Interviewer: The target is Dinitrogenase iron-molybdenum cofactor, from a Spirochaetales bacterium.

Target sequence: MKKIAVASEGSRVSDHFGLCKDFMIYSVDGARINHVEMIANPGHKPCELPEFVETTGATTLITGSMGKAAAENFHRMGIEVILGVKGESEQAVQTYLKGELESSGNICDSWICEFFEN

Starting nanobody, numbered sequentially along the chain: QVQLVESGGGLVQAGGSLRLSCAVSGRTSSNYSMGWFRQAPGKEREFVATIIGLLDSTLYADSVKGRFTISRDTAKNMVFLQMNSLKIEDTALYYCAVANGILGRKVREPDAYKYWGQGTQVTVSS

This is the structural model for those sequences.
Amino acid sequence: MKKIAVASEGSRVSDHFGLCKDFMIYSVDGARINHVEMIANPGHKPCELPEFVETTGATTLITGSMGKAAAENFHRMGIEVILGVKGESEQAVQTYLKGELESSGNICDSWICEFFEN
Amino acid sequence: QVQLVESGGGLVQAGGSLRLSCAVSGRTSSNYSMGWFRQAPGKEREFVATIIGLLDSTLYADSVKGRFTISRDTAKNMVFLQMNSLKIEDTALYYCAVANGILGRKVREPDAYKYWGQGTQVTVSS
């Protein structure tokens, strides 16, 4: 059973990975969503959050923007990242499962990670 | 809609070099990763190398590390594979492929790549 994480603000995809309120963890079987778990953002620095997401068992992370350091960490961990996503979290996951969700936009400058890298 | 055209294949002696090119046209995204796969007769399509979009990180199959170099020219929407120290077992049809986003563990999987070229033949002789 595959797990897909969404950086969320309520029921919606968060504009900013590191500043999301929650991670919604979708457990999926093929094209079907079996279960959704909401886990509060632990408040770590944004560049440290990829390790937290890894512990959920998610192999895909969906979000709006993301800093370069976090993206590099997800890449190193072998976690797929879909950027530039807006709208309802569940709809984004359903679109992803159809193979129709496209990643867009740019990795933002690492101002968030740089800001917290002390 | 994205179209990919490979070129640069041919017949080369073992120990020689070739440079493959892939021109990408149509609707493109700055987020795409670009890779090379190959298929020898009677074998499965196998991963060769990928350059990850946005990150410029490169990944190689163990069998080609140190001999092959992937690169791209973003201004021209091209990706290249410099193949040095070619071996007979490198003989295959080489495909260029693109995928959207940061692929994670899927980078080595053909199914992760949305658009494919028709392939260019590389034949290495002894």
């Amino acid at each position: 059973m595959k797990k897909i994480a969404v950086a969320s603000e309520g029921s919606r995809v968060s504009d900013h990975f590191g500043l999301c309120k929650d991670f919604m963890i979708y457990s999926v079987d093929g094209a079907r969503i079996n279960h959704v778990e909401m886990i509060a953002n632990p408040g770590h620095k944004p560049c440290e959050l990829p390790e937290f997401v890894e512990t959920t068992g998610a192999t895909t992370l969906i979000t709006g923007s993301m800093g370069k350091a976090a993206a590099e960490n997800f890449h190193r961990m072998g976690i797929e990242v879909i950027l530039g996503v807006k709208g309802e979290s569940e709809q984004a996951v359903q679109t992803y499962l159809k193979g129709e969700l496209e990643s867009s936009g740019n990795i933002c400058d690492s101002w968030i990670c740089e800001f917290f890298e002390n | 809609q994205v179209q990919l055209v490979e070129s640069g294949g041919g017949l080369v002696q073992a120990g020689g070099s070739l440079r493959l090119s892939c021109a990408v046209s149509g609707r493109t995204s700055s987020n795409y990763s670009m890779g090379w796969f190959r298929q020898a007769p009677g074998k499965e399509r196998e991963f060769v190398a990928t350059i990850i979009g946005l990150l410029d990180s490169t990944l190689y199959a163990d069998s080609v590390k140190g001999r092959f170099t992937i690169s791209r020219d973003t201004a021209k929407n091209m990706v290249f594979l410099q193949m040095n120290s070619l071996k007979i077992e490198d003989t295959a049809l080489y495909y260029c492929a693109v995928a959207n986003g940061i692929l994670g563990r899927k980078v080595r999987e053909p199914d992760a790549y949305k658009y494919w070229g028709q392939g260019t033949q590389v034949t290495v002789s002894s």

Designer: All structures and outcomes here are computed predictions, untested by experiment.

Interviewer: Take tyrosine in place of the binder's Gly101, in CDR3. How does predicted affinity compare with the starting baseline?

Designer: It falls short. Neither design has a reliably modelled pose, so contacts can't explain why.

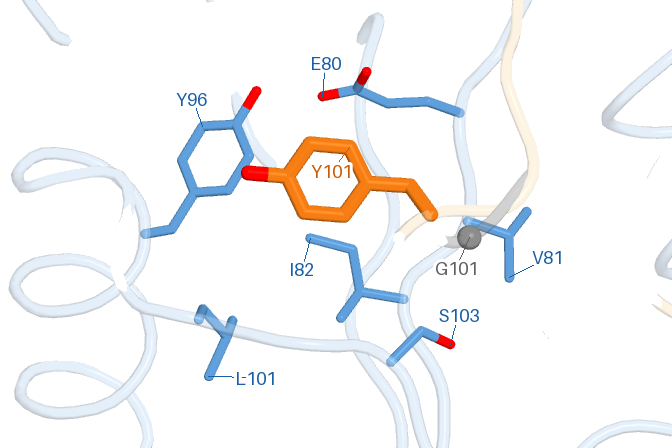
Tyrosine in place of binder Gly101 near target Glu80, Val81 and Ser103, with old side chains gray, new ones orange and target residues blue. Each close-up shows one of several predicted models, with close polar atoms joined by dashes; the discussion ignores those that don't recur across predictions.

Interviewer: Is glycine in place of the binder's Ser57, in CDR2, bad news?

Designer: Yes, predicted binding suffers. The placement is uncertain before and after, leaving the cause open.

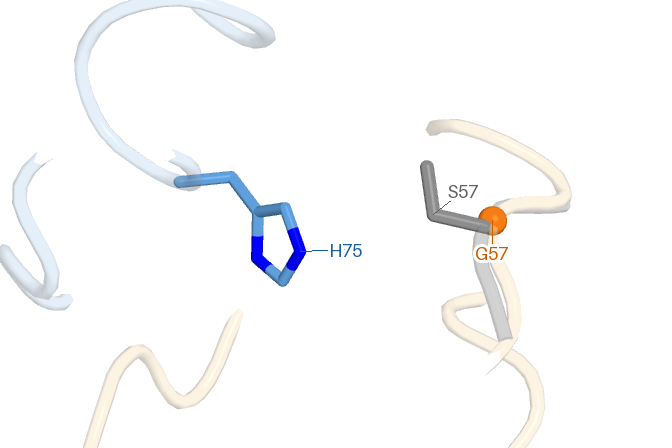
Glycine in place of binder Ser57, with target His75.

Interviewer: Does proline in place of its CDR2 neighbour Thr58 make the binder stickier?

Designer: Yes, it is predicted to be stickier, and it becomes the baseline. Pro58 has no consistent target contact, but proline restricts the backbone and may steady CDR2.

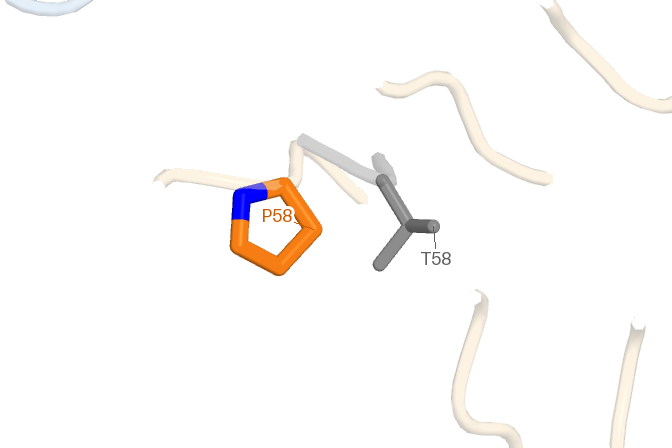
Proline in place of binder Thr58, with no target residue close enough to draw.

Interviewer: Now two CDR3 mutations: leucine in place of Asn100, which lies against target Ser103 and hydrogen-bonds to its backbone, and leucine in place of Gly104, which grazes target Gly78, Ile79 and Glu80. How does this mutant compare?

Designer: Its predicted affinity falls far short, and the pose becomes unreliable. Leucine's side chain can't hydrogen-bond at 100 and might crowd the loop at 104, but the effects can't be separated.

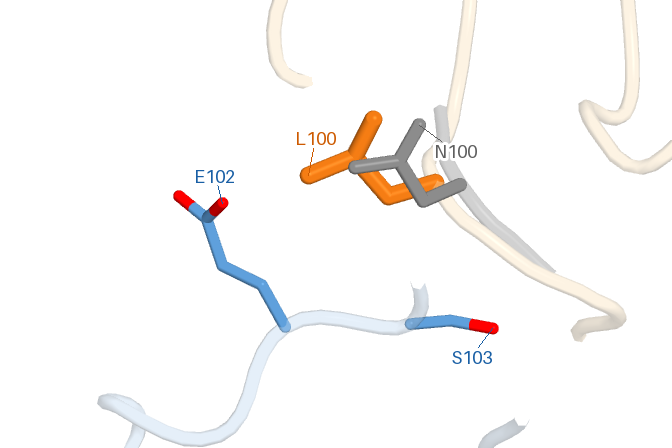
Leucine in place of binder Asn100, laid onto the earlier pose, with target Glu102 and Ser103.

Interviewer: Is serine in place of Asn100, that same partner of target Ser103, bad news?

Designer: Yes, predicted binding suffers, and no dependable pose emerges. The shorter side chain may hold Ser103 less well in this background.

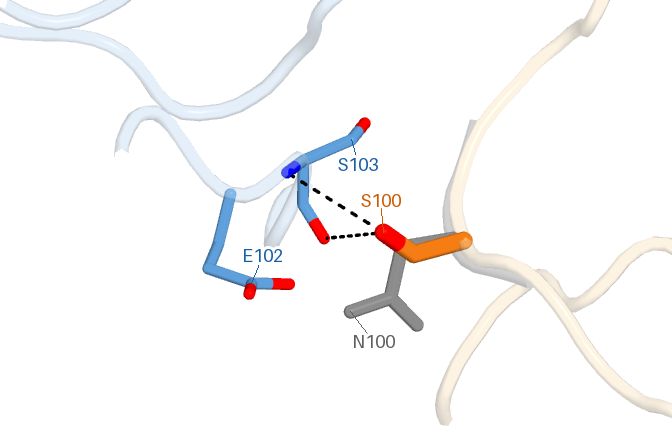
Serine in place of binder Asn100, with target Glu102 and Ser103.

Interviewer: In CDR1, Asn31 hydrogen-bonds to target Ser103 and the backbone of target Gly105, while Ser33 has no regular partner. Does leucine in place of Asn31, with asparagine in place of Ser33, make it stickier?

Designer: Yes, stickier in the prediction, and both are kept. Neither new residue holds a consistent contact, but binder Tyr32 now rests on target Ile107 and hydrogen-bonds to its backbone. The pair may let CDR1 settle differently.

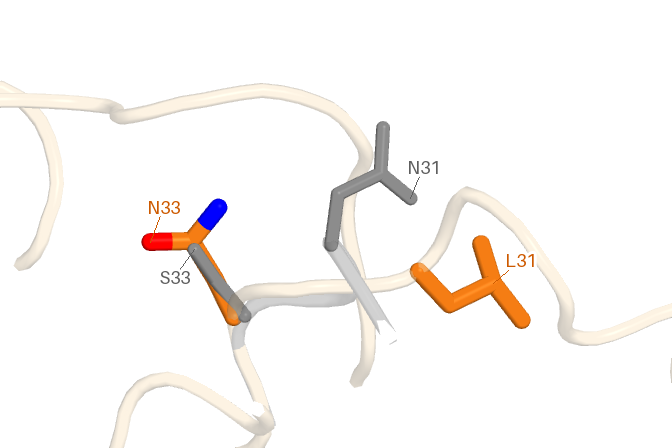
Leucine and asparagine in place of binder Asn31 and Ser33, with the old binder laid onto the new pose and no target residue close enough to draw.

Interviewer: The binder's Leu103, in CDR3, only brushes target Glu80. How does valine in its place compare?

Designer: It is predicted to fall far below the baseline, with no trustworthy pose. So light a contact hardly explains that; leucine may support the loop's own shape.

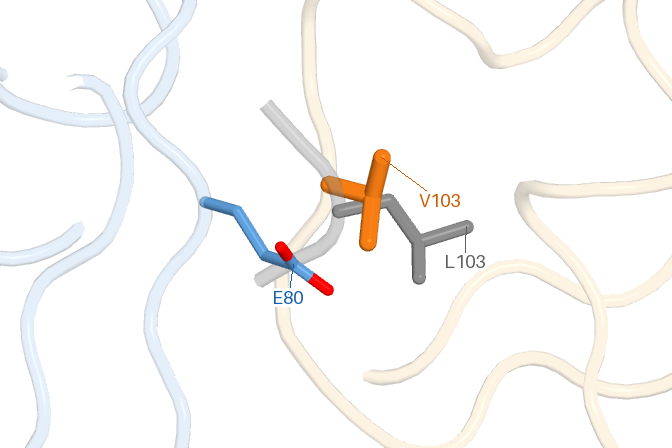
Valine in place of binder Leu103, with target Glu80.

Interviewer: Asn100 still touches target Ser103 and bonds to its backbone. On this baseline, is serine in its place bad news?

Designer: No, good news: predicted binding rises, so Ser100 stays. It keeps the hydrogen bond with less packing. Binder Leu31 now meets target Ile107 as Tyr32 lets go, and binder Lys114 reaches target Glu102. This mutation hurt earlier, so its value apparently depends on the altered CDR1.

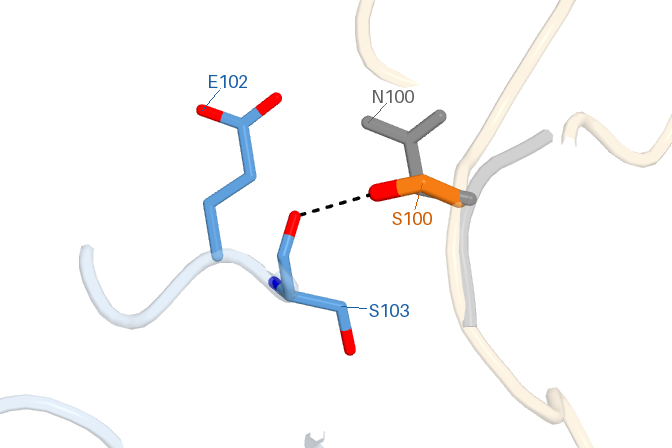
Serine in place of binder Asn100, with target Glu102 and Ser103.

Interviewer: Try methionine in place of Leu31, which sits against target Asn106 and Ile107, with asparagine in place of Leu103, which skims target Glu80. Stickier?

Designer: No, far less sticky by prediction, and the placement turns uncertain. Methionine is more flexible and asparagine is polar, so either could disturb a fit that leucine provided.

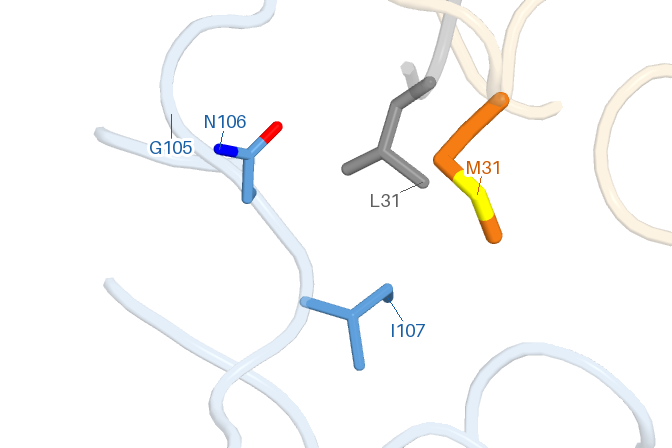
Methionine in place of binder Leu31, with target Gly105, Asn106 and Ile107.

Interviewer: In CDR3, Ile102 nestles against target Ala71, His75 and Val81, bonding backbone to backbone with Val81, and Tyr115 just reaches target Glu102. How does valine in place of Ile102, with tryptophan in place of Tyr115, compare?

Designer: Predicted affinity falls far short, without a convincing pose. Valine may underfill the space between the target's helix and strand, though the bulky tryptophan could equally be responsible.

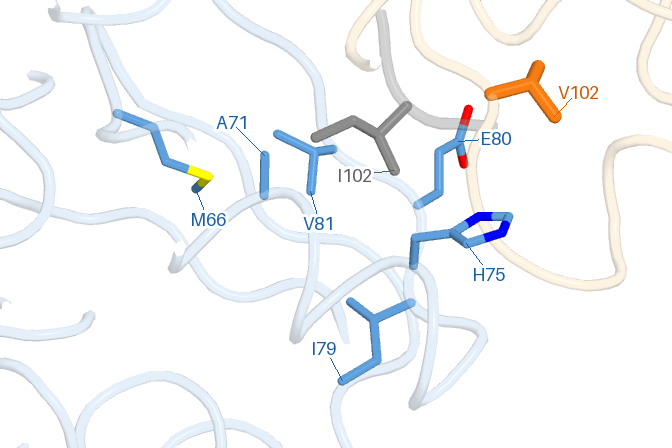
Valine in place of binder Ile102, with target Ala71, His75 and Val81.

Interviewer: Next come tyrosine in place of CDR1's Ser29, which bonds to the backbone of target Gly105; aspartate in place of CDR3's Arg105, which touches and hydrogen-bonds to target Gly78; and histidine in place of Tyr115, which grazes target Glu102. Bad news?

Designer: No, predicted binding rises sharply, and all three enter the baseline. Tyr29 lies across target Ser104 and Gly105, and His115 presses against and hydrogen-bonds to target Glu102. Asp105 loses one bond to Gly78 but keeps the packing and the backbone-to-backbone bond. Binder Ser100 also settles against target Ser103. A ring suits exposed glycine backbone, and histidine can donate a hydrogen bond to a carboxylate, but no single mutation can take the credit.

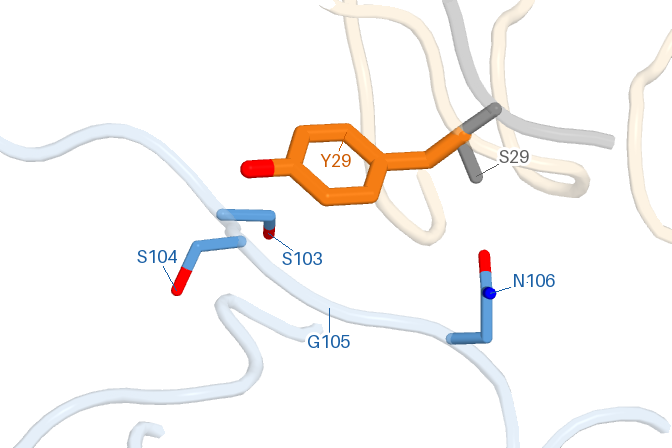
Tyrosine in place of binder Ser29, with target Ser103, Ser104, Gly105 and Asn106.

Interviewer: Does glutamate in place of Asp105, which holds target Gly78 backbone to backbone, make it stickier?

Designer: No, it is predicted to be much less sticky, and its pose is doubtful. The charge is unchanged and the longer arginine made that bond too, so perhaps the trouble is where the negative charge ends up.

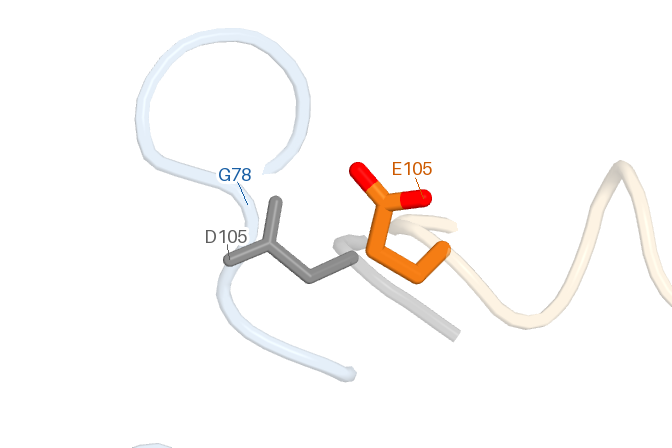
Glutamate in place of binder Asp105, with target Gly78.

Interviewer: How does tyrosine compare in place of Leu103, at the fringe of target Glu80?

Designer: It falls far short in predicted affinity and has no settled pose. With the smaller valine also losing, leucine's particular shape seems to matter.

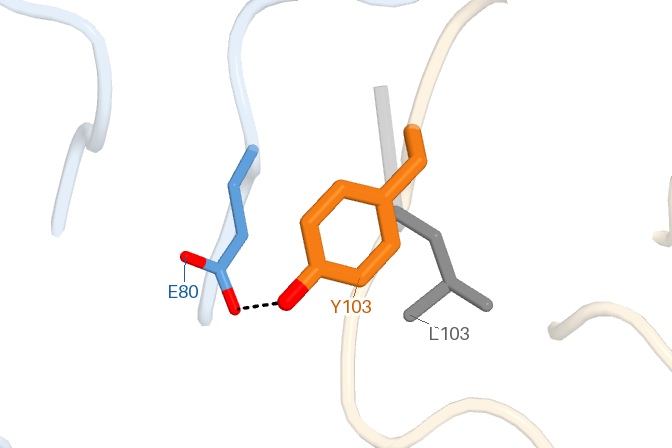
Tyrosine in place of binder Leu103, with target Glu80.

Interviewer: Consider glutamine in place of Tyr29, which covers target Ser104 and Gly105; methionine in place of CDR2's Leu54, which contacts target Ala71, Glu72, His75 and Ile107; and asparagine in place of Ser100, which bonds to target Ser103. Bad news?

Designer: Yes, predicted binding suffers badly. Gln29 only grazes target Asn106, Met54 keeps just Ala71 and Ile107, and Asn100 touches Ser103 without the bond. Binder Ser30, Leu31 and His115 also lose contacts, while Tyr32 and Leu55 gain some. The fit probably loosens in several places at once.

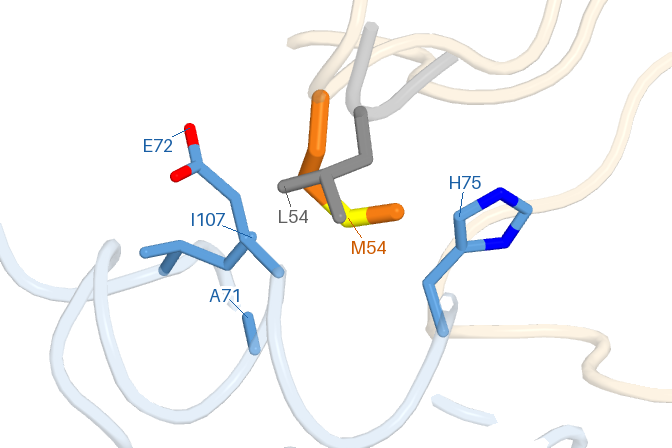
Methionine in place of binder Leu54, with target Ala71, Glu72, His75 and Ile107.

Interviewer: Take valine in place of Leu31, on target Ile107; isoleucine in place of CDR2's Leu55, on target His75; and proline in place of Ser100, bonded to target Ser103. Stickier?

Designer: No, far less sticky in the prediction. Val31 and Ile55 keep their partners, and Ile55 adds target Glu72, but Pro100 hardly reaches Ser103. Binder Tyr29 slips off target Gly105, and Lys114 off target Glu102. Proline can't donate a hydrogen bond, making it a plausible but unproven cause.

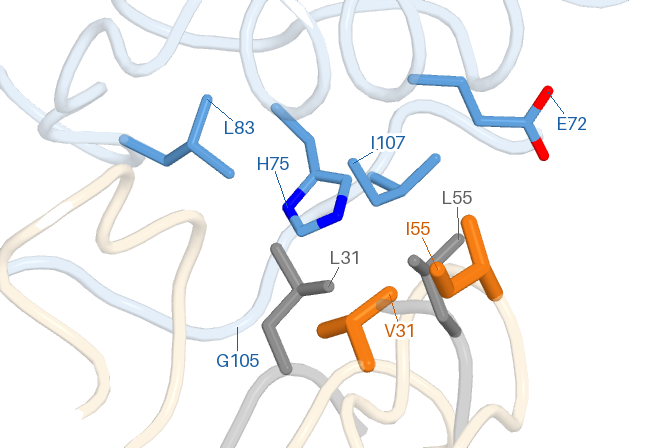
Valine and isoleucine in place of binder Leu31 and Leu55, with target Glu72, His75 and Ile107.

Interviewer: How does the mutant compare with asparagine in place of Leu55, against target His75, and valine in place of Gly101, which skims target Val81 and Ser103?

Designer: It is predicted to fall far short, with no reliable placement. Asparagine gives up a nonpolar contact, and valine may crowd a spot where tyrosine also fared worse than glycine.

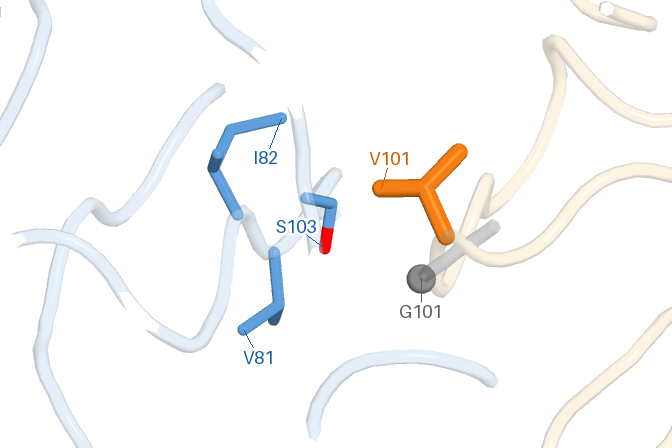
Valine in place of binder Gly101, with target Val81, Ile82 and Ser103.

Interviewer: Is it bad news to have aspartate in place of Tyr32, now without a regular partner, and asparagine in place of Asp105, which holds target Gly78?

Designer: No, predicted binding rises, and both are kept. Asp32 has no lasting contact and Asn105 holds Gly78 just as before, so contacts don't explain the gain. Removing a negative charge near target Glu80 might contribute.

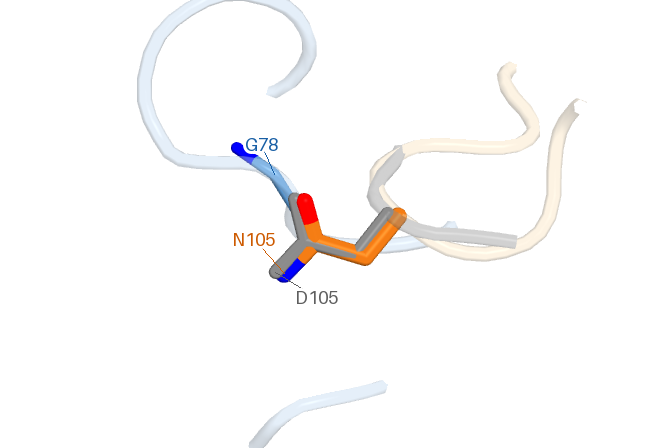
Asparagine in place of binder Asp105, with target Gly78.

Interviewer: Does isoleucine in place of Leu55, on target His75, with tryptophan in place of Leu103, brushing target Glu80, make it stickier?

Designer: No, it is predicted to be far less sticky. Ile55 keeps His75 and Trp103 leans on Glu80, but binder Asn105 loses target Gly78, and binder Lys106 loses its packing on Glu80. The large ring may displace its neighbours, though isoleucine's share is unknown.

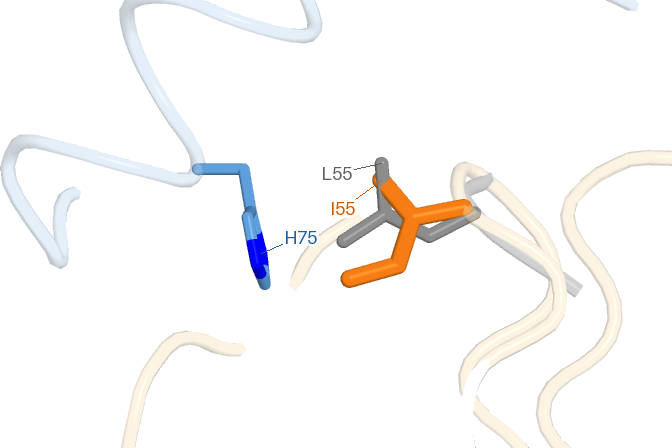
Isoleucine in place of binder Leu55, with target His75.

Interviewer: Which design comes out best?

Designer: The one carrying Tyr29, Leu31, Asp32, Asn33, Pro58, Ser100, Asn105 and His115. It is predicted to bind far better than the start, with a confidently modelled interface.

Final sequence: QVQLVESGGGLVQAGGSLRLSCAVSGRTYSLDNMGWFRQAPGKEREFVATIIGLLDSPLYADSVKGRFTISRDTAKNMVFLQMNSLKIEDTALYYCAVASGILGNKVREPDAYKHWGQGTQVTVSS

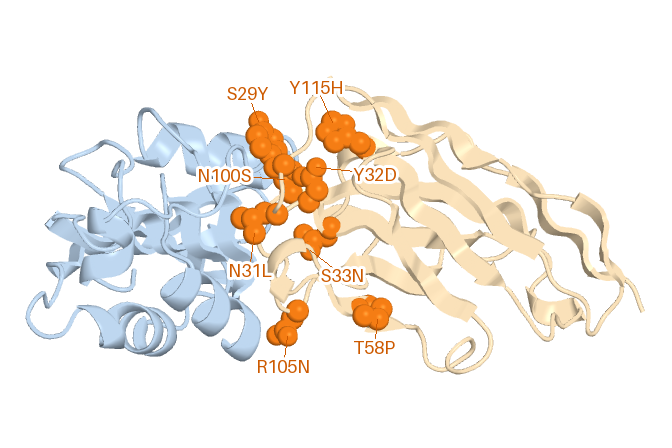
The final complex, with the target pale blue, the binder pale orange and side chains that differ from the start as orange spheres.

Interviewer: What does this target want from a binder?

Designer: The predictions favor branched, nonpolar side chains on the target's helix around Ala71 and His75, supplied by binder Ile52, Leu54, Leu55 and Ile102. They also favor backbone pairing, binder Ile102 with target Val81 and binder Asn105 with target Gly78. Binder Lys106 adds a salt bridge to target Glu80 and a hydrogen bond to target Tyr96, despite the like charge of target Lys2 nearby.

Along the target's loop from Glu102 to Ile107, they favor a ring at binder position 29, hydrogen bonding from 30, leucine at 31 and, with this CDR1, a small serine at 100. Binder Lys114 and His115 provide polar partners for target Glu102. Several of these preferences rest on grouped mutations or final contacts alone.

They argue against glutamate at binder position 105 and against replacing binder Gly101 or Leu103. Those two only graze the target, yet every mutant that changes either is predicted to bind worse.